# Reshaping an antibody's interface with a DUF2442 protein

The starting design is an antibody Fv that sits across a strand and a helical patch of its target, a DUF2442 domain-containing protein from Bacteroidota.

Target sequence: MNKITKISISEPYKLLCFFNNGEQRILDLEKILDPEKKFVSKVLTVNTFKKVRIDSFGGVSWEGVAEMKDLDGRIIPCDYDICPDFAYLNSTPI

Starting design: VH: QVQLQESGPGLVEPSGTLSLTCAVSGGSVSSDYYWTWVRQTPGTGLEWIGEIYYTGVTSYNPSLKSRVTISVDKSKNQFSLKLSSVIAADTAAYYCARLGDENLYFDYWGQGTLVTVSS VL: DIQMTQSPSSLSASVGDRVSITCRASQNIENYLNWYQQKPGKAPKLLINAANKLQSGVPSRVSGSGSGTDFTLTISSLQSEDFATYYCQQGYDFSLTFGQGTKVEIK

Predicted structure:
């Protein structure tokens, strides 16, 4: 199972990801995120992008950038996530 | 009120590693701010080196990224800078600073420490 | 990287003078421009963020203006504590960059 253990911002909108298998890979968010999808334009801003973190599943996350509905139909904030397997498959080795 | 204080050796031999620590008081490194290193020389002026978020995510100046490591020690409320393979041009005053949450500006600075690279 | 160019590099002025310092960005940075004051042997001190937003404790004789690529710091009536070096800094890009500084000296 792929898990990211460390992240560094290597270039604008690119993450150097350290994987639990010892690999280092570049994830280019401008290439892999579709600007037509919800919330991508928020992720691809300098201040928001720099607040990236590793979530509990070993994936990439931006806290509070996305939205969801609770059981009462209210819109509440949630995280924008990229799962670790998607990040691995869509990154390139250094 | 947040206060930052640099510490570390003031003299480093060429090809060695510059190592500095910034102690944070009056606030927490585990806050929603970036903890940053900036240096200053007469030749290059003020130069952003890089920053770290308390979760360990780093961002580095592209011109230095191959030689720079910034880390955070939450238990000591400190963050640190290592710059490897130093040369004379790395002689500078080094500051730690806090990068603002909403806009990217430096609102709190350490007093600075001079590091000299000499043979 | 976004280059920040300050003008002039230095100026001489007397107490009571009005002084202006300009900062030009190599590309549009909207209003993400910050100004700092630095005295010898001290760290820079933030004066203005977002081109024109004065920091708490900064005297009202200090003001900032501009947007896009051209920005100005103005001190309307220079005081003895204003003799220092001033730096602009852009907060627009991933790589944060500073101007080369403007030294304000007593005439």
């Amino acid at each position: 199972m792929n898990k990211i253990t460390k992240i560094s911002i290597s270039e604008p909108y690119k993450l150097l990801c350290f994987f639990n298998n010892g690999e280092q890979r570049i994830l280019d968010l401008e290439k892999i995120l579709d600007p037509e999808k919800k919330f991508v334009s928020k992720v691809l801003t300098v201040n928001t992008f720099k607040k990236v973190r590793i979530d509990s599943f070993g994936g990439v996350s931006w806290e509070g950038v996305a939205e969801m509905k609770d059981l009462d139909g209210r819109i509440i904030p949630c995280d924008y996530d990229i799962c670790p397997d998607f990040a691995y498959l869509n990154s390139t080795p250094i | 009120q947040v206060q930052l204080q640099e510490s570390g050796p003031g003299l480093v031999e060429p090809s060695g590693t510059l190592s500095l620590t910034c102690a944070v008081s009056g606030g927490s490194v585990s806050s929603d701010y970036y903890w940053t290193w900036v240096r200053q020389t007469p030749g290059t002026g003020l130069e952003w080196i890089g920053e770290i978020y308390y979760t360990g995510v780093t961002s580095y100046n592209p011109s230095l990224k191959s030689r720079v490591t910034i880390s955070v020690d939450k238990s000591k409320n400190q963050f640190s800078l290592k710059l490897s393979s130093v040369i004379a041009a790395d002689t500078a005053a080094y500051y730690c600073a806090r990068l603002g949450d909403e806009n990217l500006y430096f609102d709190y600075w350490g007093q600075g420490t001079l590091v000299t690279v000499s043979s | 990287d976004i280059q920040m160019t300050q003008s002039p590099s230095s100026l001489s002025a007397s107490v009571g003078d009005r002084v202006s310092i300009t900062c030009r960005a190599s590309q549009n940075i909207e209003n993400y421009l910050n100004w700092y004051q630095q005295k010898p042997g001290k760290a820079p001190k933030l004066l203005i963020n977002a081109a024109n937003k004065l920091q708490s404790g900064v005297p009202s004789r200090v003001s900032g203006s501009g947007s896009g690529t051209d920005f100005t710091l103005t001190i309307s009536s220079l005081q003895s504590e204003d003799f220092a070096t001033y730096y602009c800094q852009q907060g627009y890009d991933f790589s944060l960059t500073f101007g080369q500084g403007t030294k304000v000296e007593i005439k």

All structures and binding outcomes here are computed predictions rather than measurements. Numbering runs sequentially along each chain.

In CDR-H2, VH Thr58 hydrogen-bonds to the target strand at Ser8 and Ile9. At the helical patch, VH Glu51 forms a salt bridge with target Lys50, while VH Asp32 and Asp101 pair with target Lys51. VH Tyr34 hydrogen-bonds to both lysines' backbones. VL Phe94 nestles among target Ile9, Pro12, Tyr13, Val46, Phe49 and Lys50.

## CDR-H3 and the helical patch

Q: What happens with aspartate in place of VH Glu102 and tyrosine in place of VH Leu104?

A: The pair is expected to enhance affinity greatly, and becomes the working design. VH position 102 trades a backbone hydrogen bond to target Asn47 for a salt bridge with Lys51. Where leucine only grazed the target, tyrosine lies against Asn47 and Lys50 and hydrogen-bonds to Asn47. Charge pairing and a broader side chain may both help, but their shares cannot be separated.

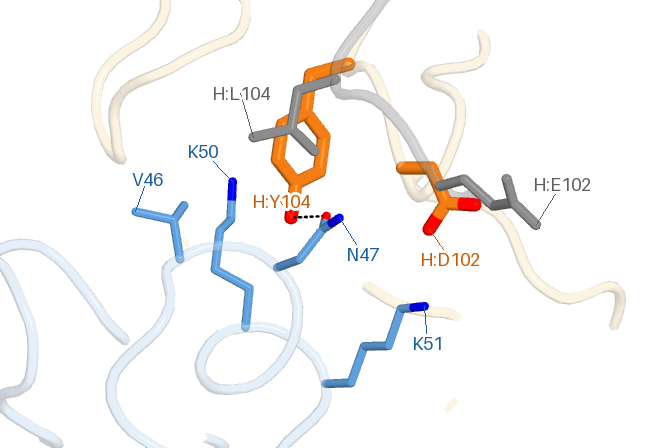
Aspartate and tyrosine replace VH Glu102 and Leu104, with old side chains gray, new ones orange, and target Val46, Asn47, Lys50 and Lys51 blue. Here and below, any dashes link polar atoms that lie close in one sampled model; only those that persist from model to model count as bonds in the text.

Q: How about aspartate in place of VH Tyr105?

A: This replacement is predicted to be beneficial and is carried forward. Neither residue steadily touches the target, so the effect may be indirect. Nearby, VH Asp101 exchanges its salt bridge with target Lys51 for a backbone hydrogen bond.

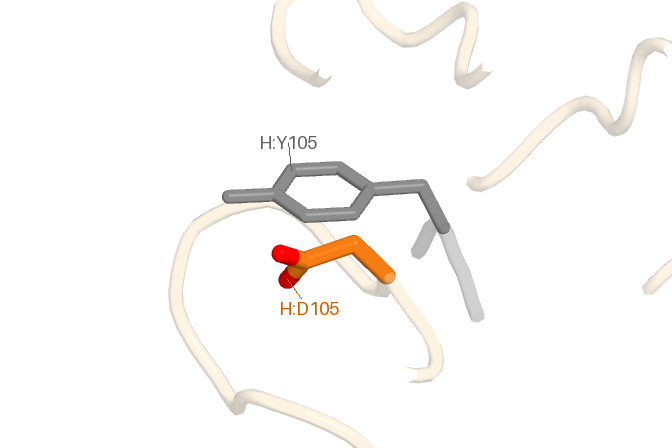
Aspartate replaces VH Tyr105, with no target residue close enough to draw.

## Around the target's lysines

Q: What comes of arginine in place of VH Tyr54 with threonine in place of VL Leu96?

A: Predicted affinity falls sharply, so the working design stands. VH position 54 has no stable contact before or after, while VL position 96 loses its light touch on target Lys50. Elsewhere, some contacts form, but VH Thr58 loses a backbone hydrogen bond with target Ile7. Neither replacement can be blamed alone.

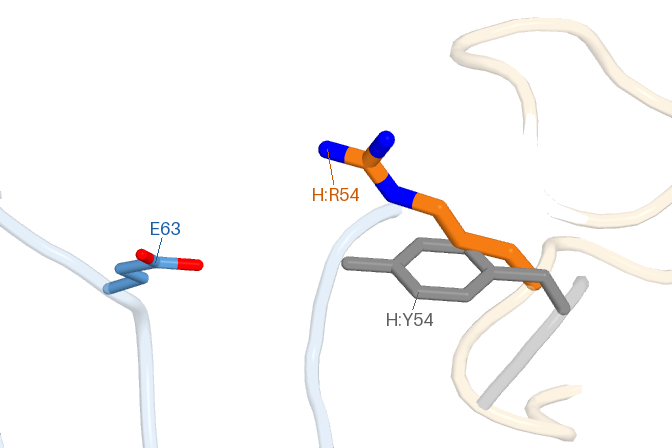
Arginine replaces VH Tyr54, shown with target Glu63.

Q: And glutamate in place of VH Tyr104?

A: It is predicted to be strongly deleterious. Tyrosine rested against target Asn47 and Lys50, whereas this candidate cannot be placed reliably on the target. Even near lysines, a negative charge seems a poor substitute for the ring's surface.

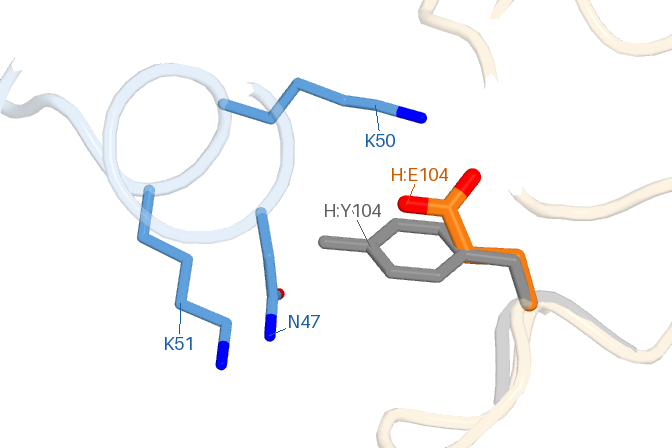
Glutamate replaces VH Tyr104, overlaid on the earlier pose beside target Asn47, Lys50 and Lys51.

Q: What does aspartate in place of VH Glu51 do?

A: It is expected to reduce affinity. In the working design, glutamate only just reaches target Lys50, and aspartate loses that contact, plausibly because it is shorter. VH Tyr104 also loses a hydrogen bond to target Asn47, and new contacts with target Arg53 apparently do not compensate.

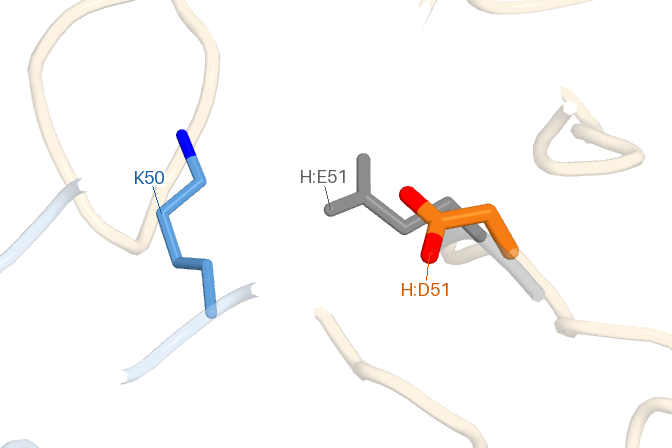
Aspartate replaces VH Glu51 near target Lys50.

Q: How does phenylalanine in place of VH Tyr104 fare?

A: The change is predicted to be neutral, and tyrosine stays. Phenylalanine gives up the hydrogen bonds to target Asn47 but still leans on Asn47 and Lys50, suggesting that the ring matters more than its hydroxyl.

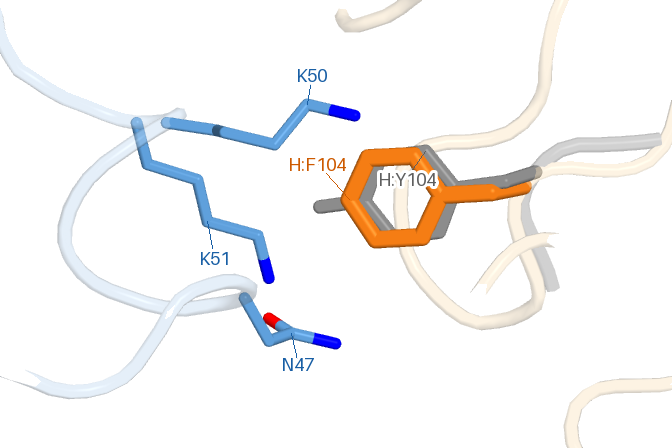
Phenylalanine replaces VH Tyr104 beside target Asn47, Lys50 and Lys51.

## CDR-L3 and neighbouring CDR-H3

Q: What about methionine in place of VL Phe94?

A: A large loss of affinity is expected. Phenylalanine fills a mostly hydrophobic site between the target's strand and helical patch, and with methionine the binding arrangement becomes uncertain. A flexible chain probably cannot reproduce the fit of a flat, rigid ring.

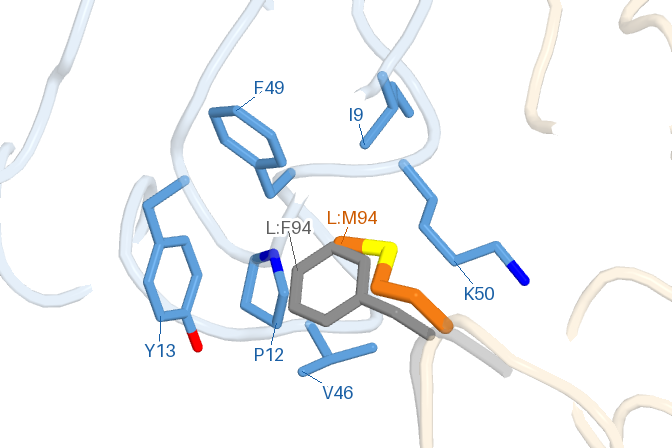
Methionine replaces VL Phe94 among target Ile9, Pro12, Tyr13, Val46, Phe49 and Lys50.

Q: What follows from lysine in place of VL Leu96?

A: This candidate is predicted to be strongly deleterious. Leucine brushed target Lys50, and with lysine no dependable complex emerges. Repulsion between like charges is one possibility, though losing leucine's hydrophobic bulk could also matter.

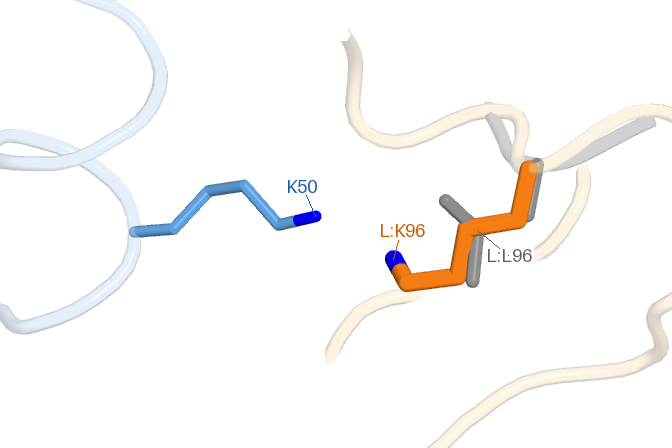
Lysine replaces VL Leu96, overlaid on the earlier pose near target Lys50.

Q: How do glycine in place of VH Asp101 and threonine in place of VL Asp93 fare?

A: Together they are expected to reduce affinity greatly. VH Asp101 pressed against target Lys51 and hydrogen-bonded to it through its backbone, while glycine hardly reaches it. VL position 93 remains at the fringe of target Val46 and Lys50. The contacts point toward the glycine, but its effect is not isolated.

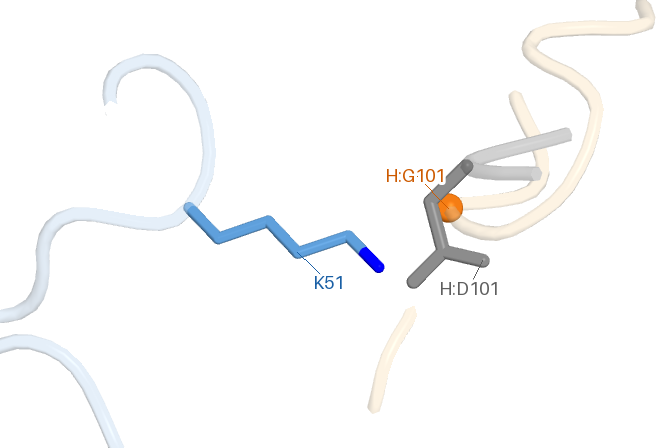
Glycine replaces VH Asp101 beside target Lys51.

## CDR-H2 and the target strand

Q: What happens with glutamate in place of VH Gly56?

A: It is expected to enhance affinity and joins the working design. Both residues merely skim target Ile7, so the contacts do not explain the gain.

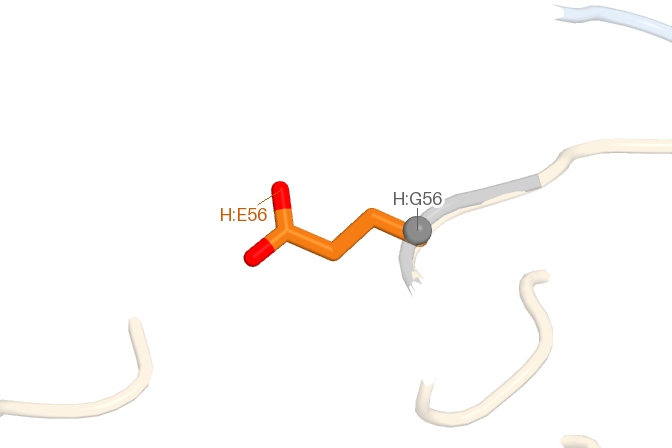
Glutamate replaces VH Gly56, with no target residue near enough to show.

Q: And valine in place of VH Thr58?

A: Valine is predicted to be deleterious. Threonine pairs its backbone with target Ile7 and Ile9 and hydrogen-bonds to Ser8. Valine touches Ser8 but keeps only the Ile9 hydrogen bond. Since the side chains are similar in shape, the missing hydroxyl is the likely cause.

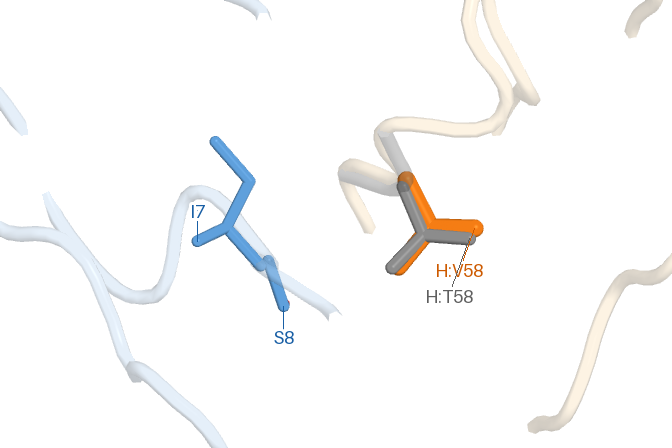
Valine replaces VH Thr58 beside target Ile7 and Ser8.

Q: What about glutamate in place of VH Thr58?

A: Reduced affinity is expected, so threonine stays. Glutamate gains a salt bridge with target Lys6 but loses the hydrogen bonds to Ile7 and Ser8. Close pairing with the strand appears to be worth more than the new charge pair.

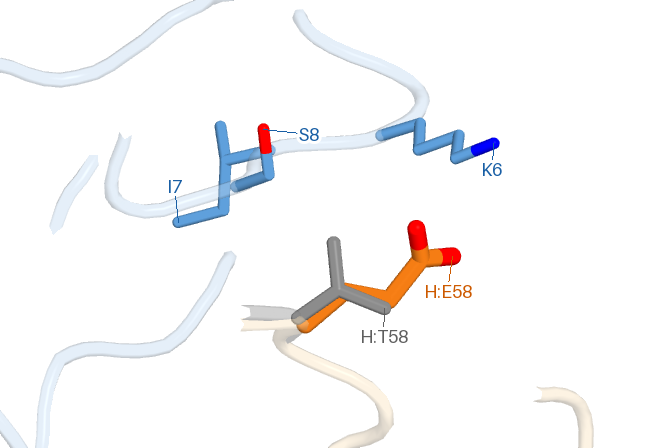
Glutamate replaces VH Thr58 beside target Lys6, Ile7 and Ser8.

## The aromatic contacts around target Lys50

Q: What comes of lysine in place of VH Tyr34 with histidine in place of VL Tyr32?

A: The combination is predicted to be strongly deleterious. VH Tyr34 lay along target Lys50 and hydrogen-bonded to its backbone, while VL Tyr32 only grazed target Asn47. The candidate has no trustworthy placement. Losing the VH ring may be the larger problem, though this pair cannot establish that.

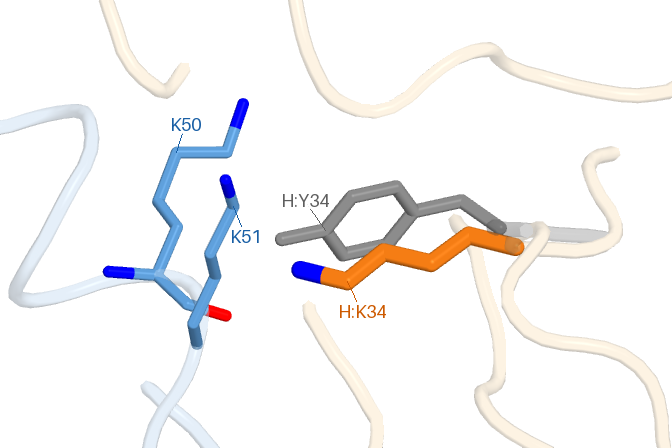
Lysine replaces VH Tyr34, overlaid on the earlier pose beside target Lys50 and Lys51.

Q: What does methionine in place of VH Tyr34 do?

A: It is expected to reduce affinity greatly. Methionine still contacts target Lys50 but loses the hydrogen bond to its backbone, and VH Asp101 reverts to a salt bridge with target Lys51. Hydrophobic contact alone seems insufficient here.

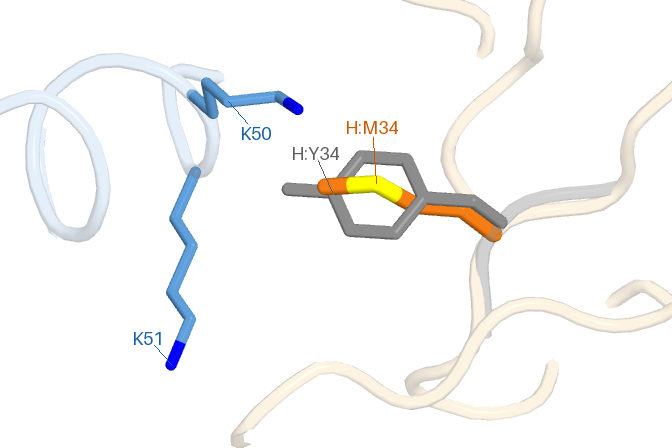
Methionine replaces VH Tyr34 beside target Lys50 and Lys51.

Q: How about methionine in place of both VH Val57 and VL Phe94?

A: Predicted affinity drops steeply. Valine sat against target Ile7 and Val52, and phenylalanine filled the hydrophobic site, but this candidate's contacts are too uncertain to read. The VL replacement was already strongly deleterious alone, so little can be inferred about VH position 57.

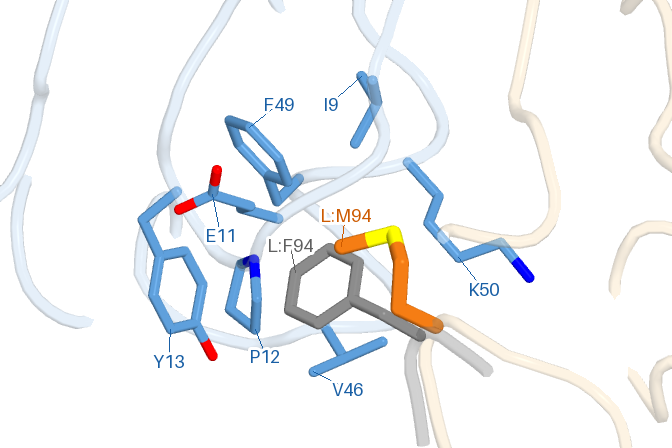
Methionine replaces VL Phe94 among target residues including Ile9, Pro12, Tyr13, Val46 and Phe49.

Q: And histidine in place of VH Tyr104?

A: Affinity is expected to stay about the same, and tyrosine is retained. Histidine still rests on target Asn47, without the hydrogen bond or the packing against Lys50. This again suggests that a ring against Asn47 is the main requirement.

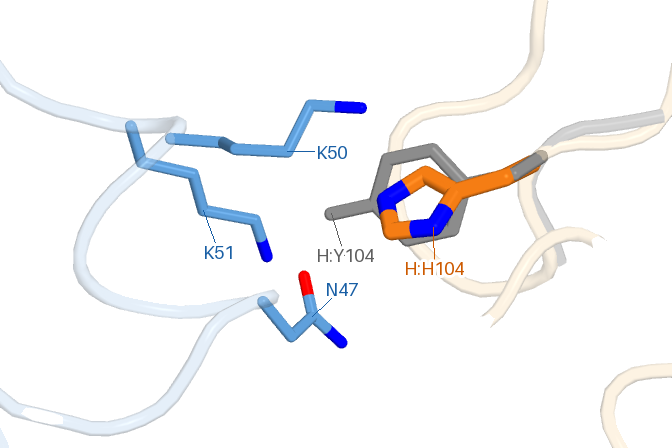
Histidine replaces VH Tyr104 beside target Asn47, Lys50 and Lys51.

## The whole interface

The best design carries VH Glu56, Asp102, Tyr104 and Asp105, with VL unchanged. It is predicted to bind far better than the start, through a confidently modelled interface.

Final design: VH: QVQLQESGPGLVEPSGTLSLTCAVSGGSVSSDYYWTWVRQTPGTGLEWIGEIYYTEVTSYNPSLKSRVTISVDKSKNQFSLKLSSVIAADTAAYYCARLGDDNYDFDYWGQGTLVTVSS VL: DIQMTQSPSSLSASVGDRVSITCRASQNIENYLNWYQQKPGKAPKLLINAANKLQSGVPSRVSGSGSGTDFTLTISSLQSEDFATYYCQQGYDFSLTFGQGTKVEIK

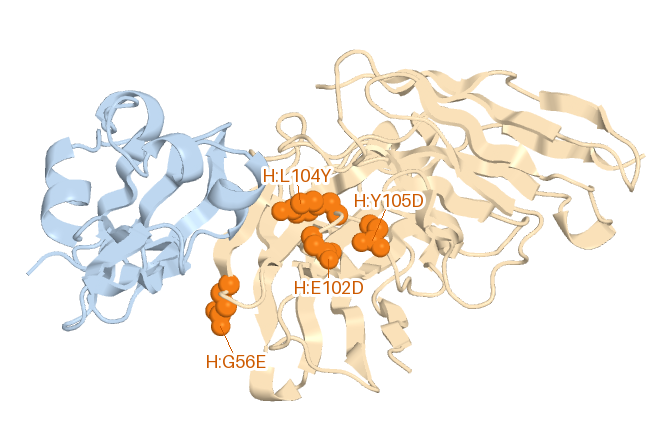
The final complex, with the target pale blue, the binder pale orange and side chains that differ from the start as orange spheres.

The predictions favor aromatic rings around the target's helical patch: phenylalanine at VL 94 in the hydrophobic site, tyrosine at VH 34 bonding to target Lys50's backbone, and tyrosine, phenylalanine or histidine at VH 104. Along the strand, they favor a small, hydroxyl-bearing threonine at VH 58. They also favor glutamate at VH 51 and 56 and aspartate at VH 105, although the latter two lack a clear contact explanation. Support for VH Asp101 and Asp102 comes only from paired replacements.

The changes to avoid, by these predictions, are flexible or charged chains in place of the contacting rings, lysine at VL 96, a shorter acid at VH 51, and replacements that weaken the hydrogen bonding along the target strand.